Mutating a nanobody against a Caulobacteraceae 2'-5' RNA ligase

The starting design is a 124-residue nanobody that rests its CDR2, CDR3 and a little framework against a helix, a loop and neighboring strands of a Caulobacteraceae 2'-5' RNA ligase. All structures and binding effects described here come from computation rather than experiment.

Target, possibly one domain of the ligase: MQSLFDFSEAQTIERLFVGLMLPVAQAGQAAEVRRRSQDLYGLRPGAGEVRTDRLHITLIHVGDYAGSIRADVAATVSEAIAETERPSFVVSFDRVGSFGGAPGKHPHVLLGEAALEALKAYRRELWDAVHRRLRKTLSNPQFNPHVTLMYGDARLPDREIAPISWRATEVELIHSEVGRSTYHTLGRWPLV

Starting design: QVKLEESGGGLVQAGGSLRLSCAASERHSNIPFMAWFRQAPGAEREFVAVILLKKGLTYYADSVKGRFTISRDNAKVTVYLQMNNLKREDTAVYFCAVGSENGFFFGESKYKYWGQGTQVTVSS

Modelled complex:
């Protein structure tokens, strides 16, 4: 029955995630690292870049939803964030590398090591709290803290960089309109 | 201080419609978002809808998606809740609320100012 359904409408993809946004200064440093990578490997600026004001560390990818996010899932995640201890901590990234991915979509990312242990500890506690409260299984392999700078056609070699460091002071629950580079903060909680 | 006045509640038959209004008393307030919550007898107050006043972005509780529409009057700090295809389970006191800049849009704990509420009763 064609009249009972709208078969012709494309559905948007709406993403819900928990993240730490980079402060302006460190986002600028990250953009310089990206530019250096583009210069080193003859890549054109612009294509595949994550906007400087969208640079972030993803803590939890909660889900992708057709047409609209789910308010009940967002509420459950917000309860988990509010009820989990939220210590402030320093993060530091001292190299850049690439992950594997779909052809043409290899992420070029900031990476770090021991200076990320407090971040990993926080993420573990938060993930456990979110996972316990949601009835659906989170897609959640091991946490590898990173900041995606851009996506590209090829994996780029790892290299060391001057450390990019800051104190994380705020965690956010974010609604992203996938493919449109639009983020909406649904909630913010201080890290203290 | 922001004072909120709700109106438009009443008795309606199932399948019918109502439009609620909420006006903020502060004409020049920088109010970031306004929401509707509801409380059925014997239940906790629950989120219904929110609108971000600058961008007009809206979010809805899953139970009302497709039936309710929140909107705003760009000339005033006034929001509306158009409620269509009303069901018996929509019977509740409906509250308008103004949120603070911080916190979670869908949770009542982050809303600083609340209206007195307006009763909506859906009969069979």
């Amino acid at each position: 029955m064609q009249s009972l359904f709208d078969f012709s409408e494309a559905q948007t993809i709406e993403r819900l995630f928990v993240g730490l946004m980079l402060p302006v200064a460190q986002a600028g440093q990250a953009a310089e690292v990206r530019r250096r990578s583009q210069d080193l490997y003859g890549l054109r600026p612009g294509a595949g870049e994550v906007r400087t004001d969208r640079l972030h560390i993803t803590l939890i990818h909660v889900g992708d939803y057709a047409g609209s996010i789910r308010a009940d899932v967002a509420a459950t995640v917000s309860e988990a964030i509010a009820e989990t201890e939220r210590p402030s901590f320093v993060v530091s990234f001292d190299r850049v590398g690439s992950f594997g991915g779909a052809p043409g979509k290899h992420p070029h990312v900031l990476l770090g090591e021991a200076a990320l242990e407090a971040l990993k500890a926080y993420r573990r506690e938060l993930w456990d709290a979110v996972h316990r409260r949601l009835r659906k299984t989170l897609s959640n392999p091991q946490f590898n803290p990173h900041v995606t700078l851009m996506y590209g056609d090829a994996r780029l070699p790892d290299r060391e960089i001057a450390p990019i460091s800051w104190r994380a002071t705020e965690v956010e629950l974010i609604h992203s309109e996938v493919g449109r580079s639009t983020y909406h903060t649904l909630g913010r909680w201080p890290l203290v | 201080q922001v004072k909120l006045e709700e109106s438009g509640g009443g008795l309606v038959q199932a399948g019918g419609s109502l439009r609620l209004s909420c006006a903020a008393s502060e004409r020049h307030s920088n109010i970031p978002f306004m929401a509707w919550f509801r409380q059925a007898p014997g239940a906790e107050r629950e989120f219904v809808a929110v609108i971000l006043l600058k961008k007009g972005l809206t979010y809805y509780a899953d139970s009302v998606k497709g039936r309710f529409t929140i909107s705003r009057d760009n000339a005033k700090v006034t929001v509306y809740l158009q409620m269509n295809n009303l069901k018996r389970e929509d019977t509740a006191v409906y509250f308008c609320a103004v949120g603070s800049e911080n916190g979670f849009f869908f949770g009542e704990s982050k809303y600083k100012y609340w209206g007195q509420g307006t009763q909506v009763t859906v009969s069979s």

Numbering runs sequentially along each chain, not by an antibody scheme. The binder's Phe104, Phe105 and Phe106 in CDR3 cover a largely nonpolar patch between the target's helix and the strand bearing its Leu186. Binder Leu57 and Tyr59 in CDR2 meet target histidines. In the framework, Lys65 hydrogen-bonds to the target's Ser68 and Ile69 backbone, while Asp62 lies near the like-charged target Asp72. Every mutation is in the binder, and each design is made from and compared with the current lead, initially the starting design.

1. What does F106L do, given that Phe106 packs against the target's Ile69, Ala71 and Ala74? Prediction: The design is predicted to bind more weakly and is set aside. No reliable pose emerges, so new contacts are unknown. Leucine may be too small to cover the patch that the flat ring spans.

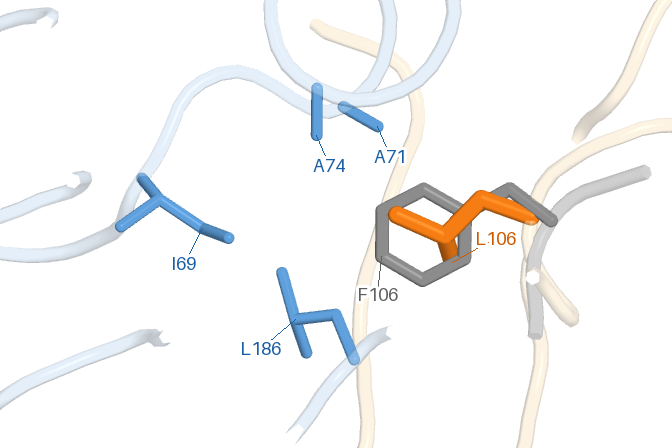
F106L is shown beside target Ile69, Ala71, Ala74 and Leu186, with the old side chain gray, the new one orange and target residues blue. The close-ups each come from a single predicted structure, whose polar contacts are dashed; the text goes by what most predictions agree on, which may be fewer bonds.

2. Tyr59 lies against target Ile69, His175 and Leu186 and hydrogen-bonds to His175. How does Y59M fare? Prediction: The mutation is computed to be strongly unfavorable and is dropped. The binder's placement becomes uncertain. Methionine has neither ring nor hydroxyl, so it probably cannot combine packing and hydrogen bonding as tyrosine does.

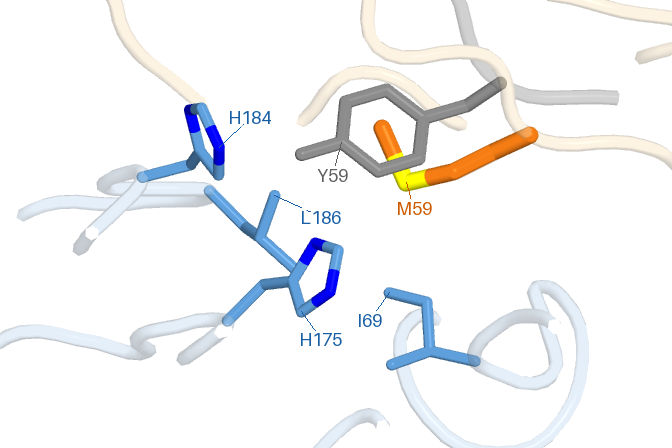
Y59M is shown with target Ile69, His175, His184 and Leu186.

3. Leu57 rests on target His184. What follows from L57K? Prediction: This design is predicted to bind more tightly and becomes the current lead. Lys57 keeps the His184 contact and adds a salt bridge to target Glu177, while binder Asp62 now packs against target Ala71. Lysine likely suits the spot because its hydrocarbon stem can pack while its charged tip reaches the acid.

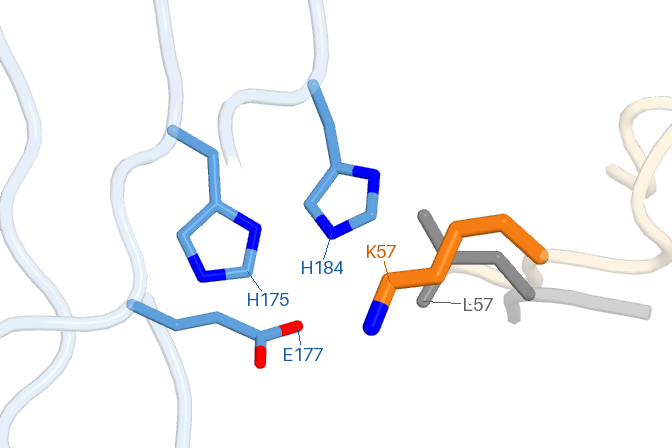
L57K is shown with target His175, Glu177 and His184.

4. Asn102 in CDR3 only grazes target Glu170 and Arg188. What is the effect of N102W? Prediction: The mutation is predicted to be harmless but no real gain, and the current lead stays. Tryptophan lies across target Glu170, Arg188, Trp189 and Pro190, while binder Asp62 stops packing on Ala71. The added contact does not explain the unchanged result.

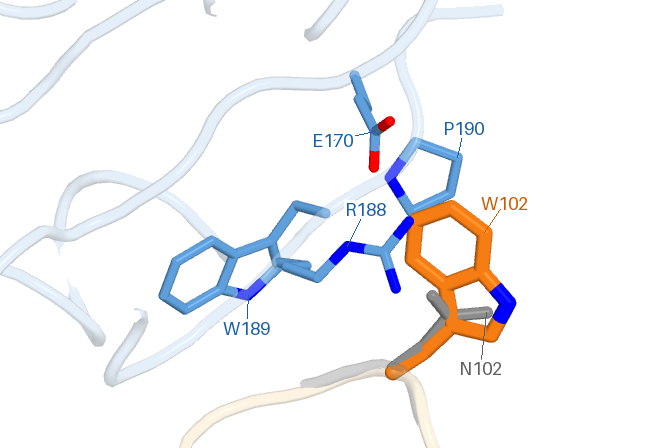
N102W is shown with target Glu170, Arg188, Trp189 and Pro190.

5. Gly103 forms a backbone hydrogen bond with target Arg188, and Phe104 touches target Ala74, Ala75, Ser78, Leu173, Leu186 and Trp189. What happens with G103K+F104Y? Prediction: The pair is computed to be unfavorable and is not kept. Lys103 packs on Arg188, but its backbone bond moves to target Gly187. Tyr104 retains only Ala75, Ser78 and Trp189. Binder Asp62 trades its contacts with target Ala71 and Asp72 for a salt bridge to Arg70, suggesting a shifted pose. Neither mutation can be blamed separately.

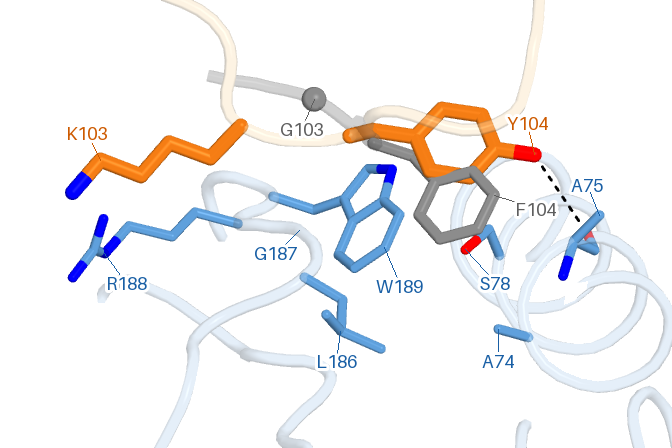
G103K+F104Y is shown with target Ala75, Ser78, Gly187, Arg188 and Trp189, among others.

6. Gly107 has no consistent contact with the target. How does G107L change matters? Prediction: The design is predicted to bind more weakly, so glycine stays. Leucine only brushes the helix at target Ala75, Ser78 and Glu79, and binder Asp62 again swings to Arg70. With these neighbors in CDR3, the side chain seems unable to settle against the helix.

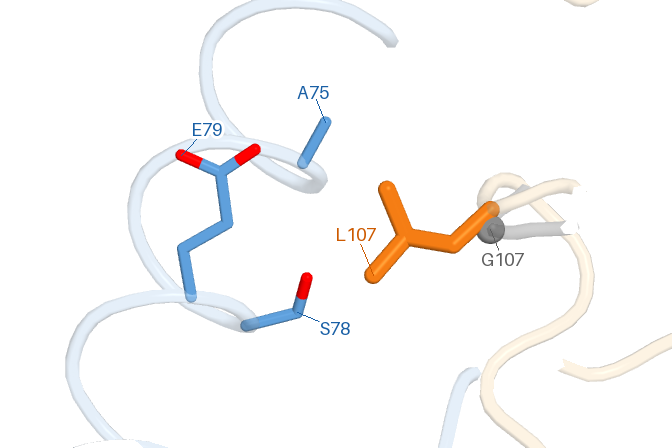
G107L is shown with target Ala75, Ser78 and Glu79.

7. What does G103I do on its own, at the glycine whose backbone bonds to target Arg188? Prediction: It is predicted to be harmful and is discarded. The bond disappears, and isoleucine merely skims target Leu186 and Gly187. Binder Phe47 meets target Ala71 as Asp62 turns to Arg70. A side chain here plausibly disturbs the loop's close approach to the strand.

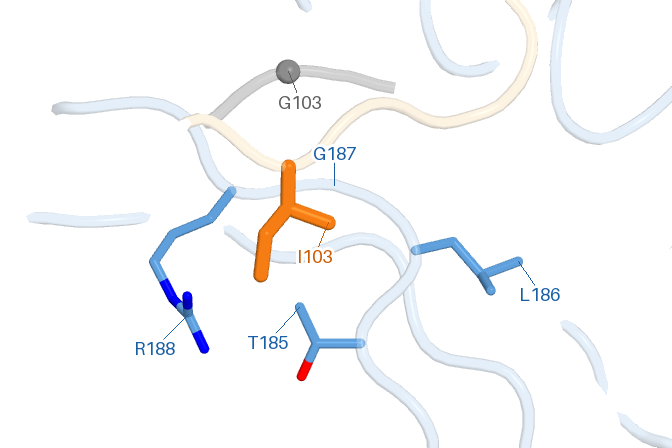
G103I is shown with target Thr185, Leu186, Gly187 and Arg188, the old binder overlaid on the new pose.

8. Phe104 reaches from the target helix across to Leu173, Leu186 and Trp189. What comes of F104I? Prediction: Much weaker binding is predicted, and the current lead stands. There is no trustworthy pose to explain why. Branched isoleucine may fit poorly in the loop as it is currently arranged.

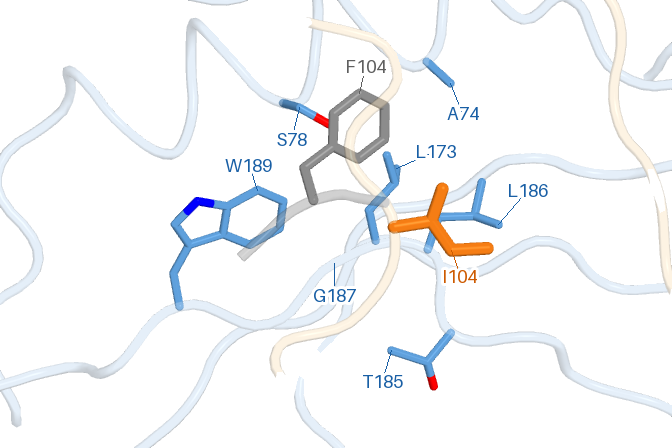
F104I is shown with target Ala74, Ser78, Leu173, Leu186 and Trp189, among others.

9. How does F104W fare in that same site between the target's helix and strands? Prediction: The mutation is computed to be unfavorable and is left behind. Tryptophan touches only target Ser78 and Trp189, and binder Asp62 again switches to Arg70. The larger ring probably cannot sit where phenylalanine does.

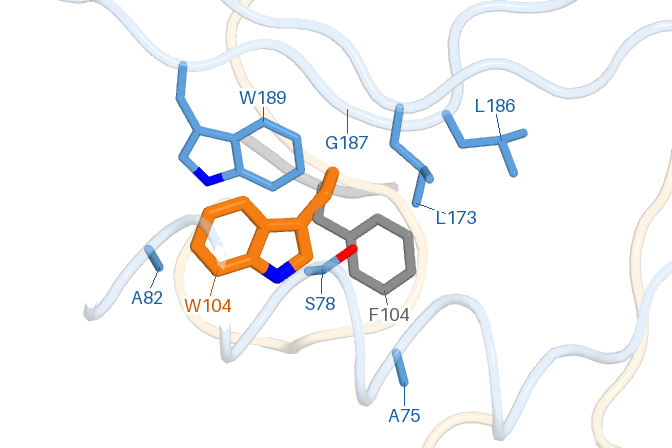
F104W is shown with target Ala75, Ser78, Leu173, Leu186 and Trp189, among others.

10. And what of F104S, which puts a small polar residue in place of the ring spanning target Ala74 to Trp189? Prediction: The design is predicted to bind more tightly and takes over as the current lead. Ser104 hydrogen-bonds to target Ser78 and still touches Trp189. Binder Phe106 gains target Ala75, while Asp62 stops packing on Ala71. The new bond and room for the loop to settle may outweigh the lost packing.

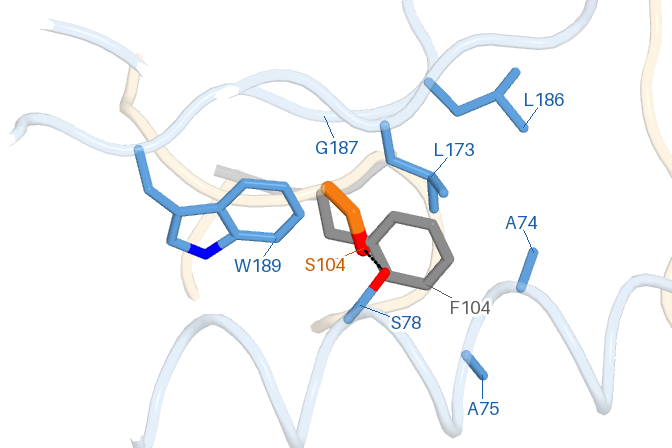
F104S is shown with target Ala74, Ala75, Ser78, Leu173, Leu186 and Trp189, among others.

11. Phe105 packs on target Leu186 and bonds to it backbone to backbone, while Gly107 has no steady partner. What does F105V+G107L do? Prediction: This design is predicted to bind much more tightly and is the new current lead. Val105 preserves both interactions with Leu186, and Leu107 now packs against target Ala75, Ser78 and Glu79. Binder Asp62 loses its bond to the Asp72 backbone. Since G107L was predicted to be harmful in design 6, the smaller residues at 104 and 105 may let leucine reach the helix, although neither new mutation can be credited alone.

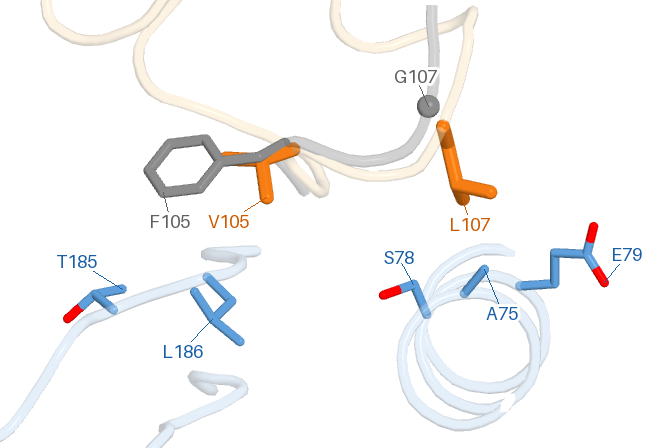
F105V+G107L is shown with target Ala75, Ser78, Glu79, Thr185 and Leu186.

12. Tyr59 contacts target Ile69, His175 and Leu186, and Glu101 in CDR3 lightly touches target Arg188. What results from Y59G+E101Q? Prediction: The pair is predicted to be very harmful and is rejected. No dependable pose is found. Losing tyrosine is the likelier cause, judging by design 2, but removing the charge at 101 could contribute.

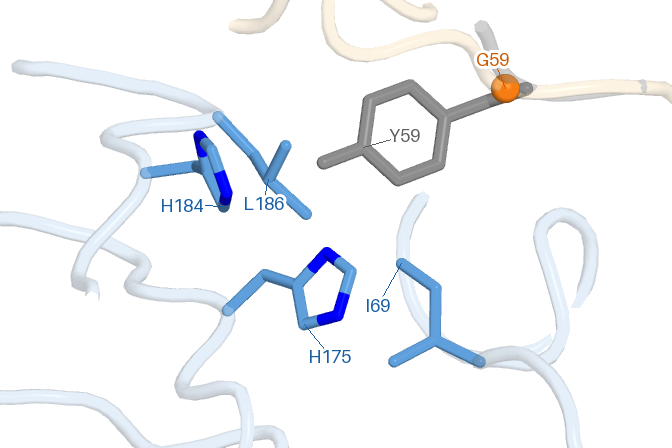
Y59G is shown with target Ile69, His175, His184 and Leu186.

13. In the current lead, Gly103 still bonds to the backbone of target Arg188. What is the effect of G103R? Prediction: It is computed to be strongly unfavorable, and glycine remains. The bond is lost, and arginine makes only glancing contact with target Leu186, Gly187 and Arg188. Binder Asn102 slides from target Pro190 to Arg188, and binder Phe47 meets Ala71. Crowding again seems likely, perhaps compounded by repulsion between the arginines.

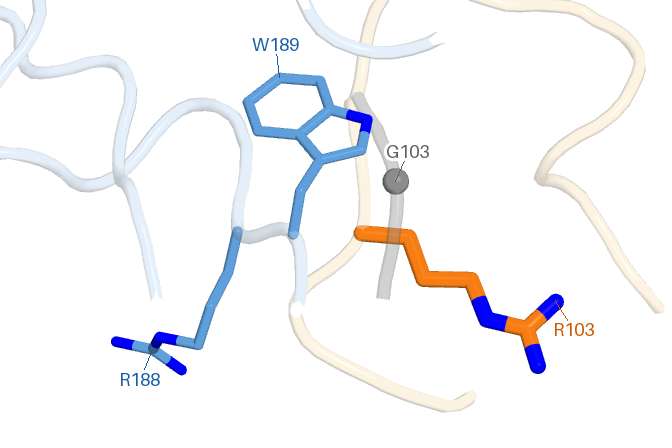
G103R is shown with target Arg188 and Trp189.

14. Ser104 hydrogen-bonds to target Ser78 and touches Trp189. How does S104I compare? Prediction: The mutation is predicted to be about neutral and is not adopted. Isoleucine packs on target Gly187 and Trp189, and binder Phe47 gains Ala71. Meanwhile, binder Asn102 leaves Pro190, Gly103 loses its Arg188 bond and Leu107 leaves Ala75. Gains may offset losses, and the contrast with design 8 suggests that isoleucine's effect depends on its neighbors.

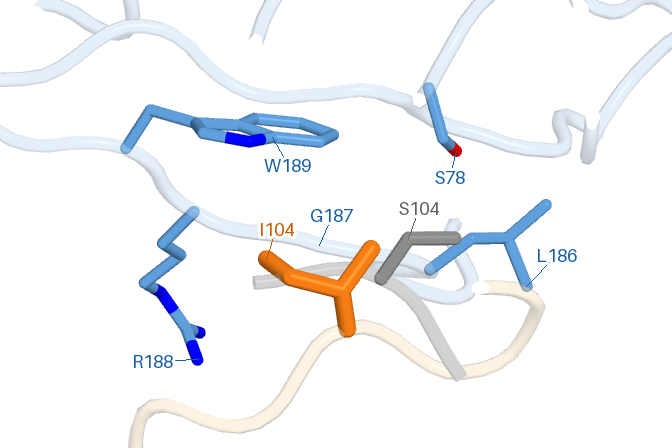
S104I is shown with target Ser78, Leu186, Gly187, Arg188 and Trp189.

15. Leu52 in CDR2 brushes target His184, Thr185 and Leu186, and Gly103 bonds to the Arg188 backbone. What does L52F+G103E do? Prediction: The design is predicted to bind more weakly and is passed over. Phe52 packs on Leu186 while binder Val105 stops doing so. Glu103 loses the backbone bond and forms no salt bridge with Arg188, and binder Asn102 and Phe47 shift as in design 13. That echo points to the glycine's loss, though the two mutations are not separated.

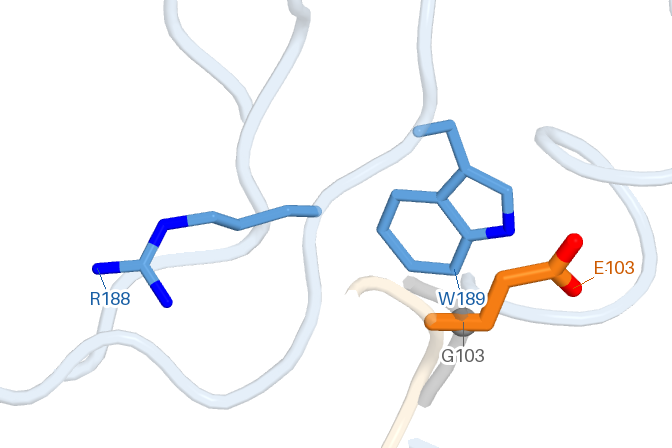
G103E is shown with target Arg188 and Trp189.

16. Glu101 grazes target Arg188, and Leu107 lies on target Ala75, Ser78 and Glu79. What follows from E101F+L107P? Prediction: Binding is predicted to be much weaker, so the current lead holds. Phe101 packs on target Thr185, but Pro107 makes no lasting contact and binder Asn102 leaves Pro190. Proline probably forfeits the helix packing and constrains the loop, although E101F may share the blame.

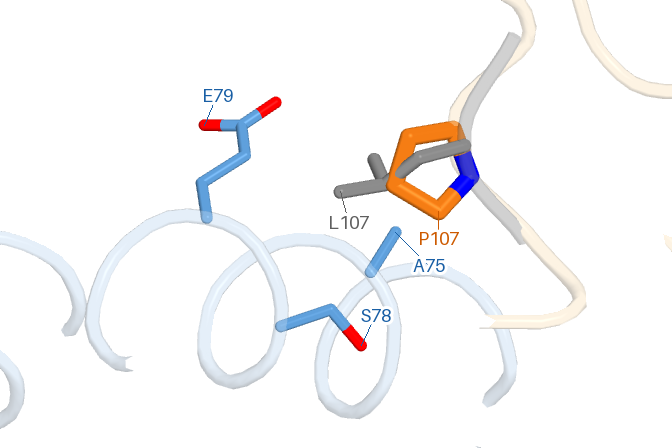
L107P is shown with target Ala75, Ser78 and Glu79.

The best design overall is design 11, carrying L57K+F104S+F105V+G107L. It has a confidently modelled interface and is predicted to bind much more tightly than the start.

Final design: QVKLEESGGGLVQAGGSLRLSCAASERHSNIPFMAWFRQAPGAEREFVAVILLKKGKTYYADSVKGRFTISRDNAKVTVYLQMNNLKREDTAVYFCAVGSENGSVFLESKYKYWGQGTQVTVSS

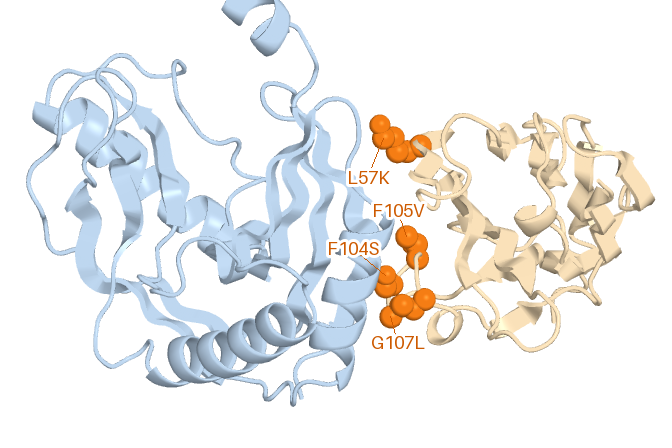
The whole final complex is shown with the target pale blue, the binder pale orange and the side chains that differ from the start as orange spheres.

Against this target, the predictions favor a binder that holds helix and strands together. In CDR2, they favor lysine at 57 to pair with target Glu177, and tyrosine at 59 to pack and hydrogen-bond at His175. Framework Lys65 keeps its bonds to the target loop, though it was never varied. In CDR3, they favor glycine at 103 and valine at 105, whose backbones bond to target Arg188 and Leu186, with a small serine at 104 bonding to Ser78. The helix is best covered by aromatic Phe106 and aliphatic Leu107, the latter favored only alongside the smaller residues at 104 and 105. The predictions argue against adding a side chain at 103, removing the rings at 59 or 106, or enlarging the ring at 104, and probably against proline at 107. Extra bulk at 102 brings no predicted gain.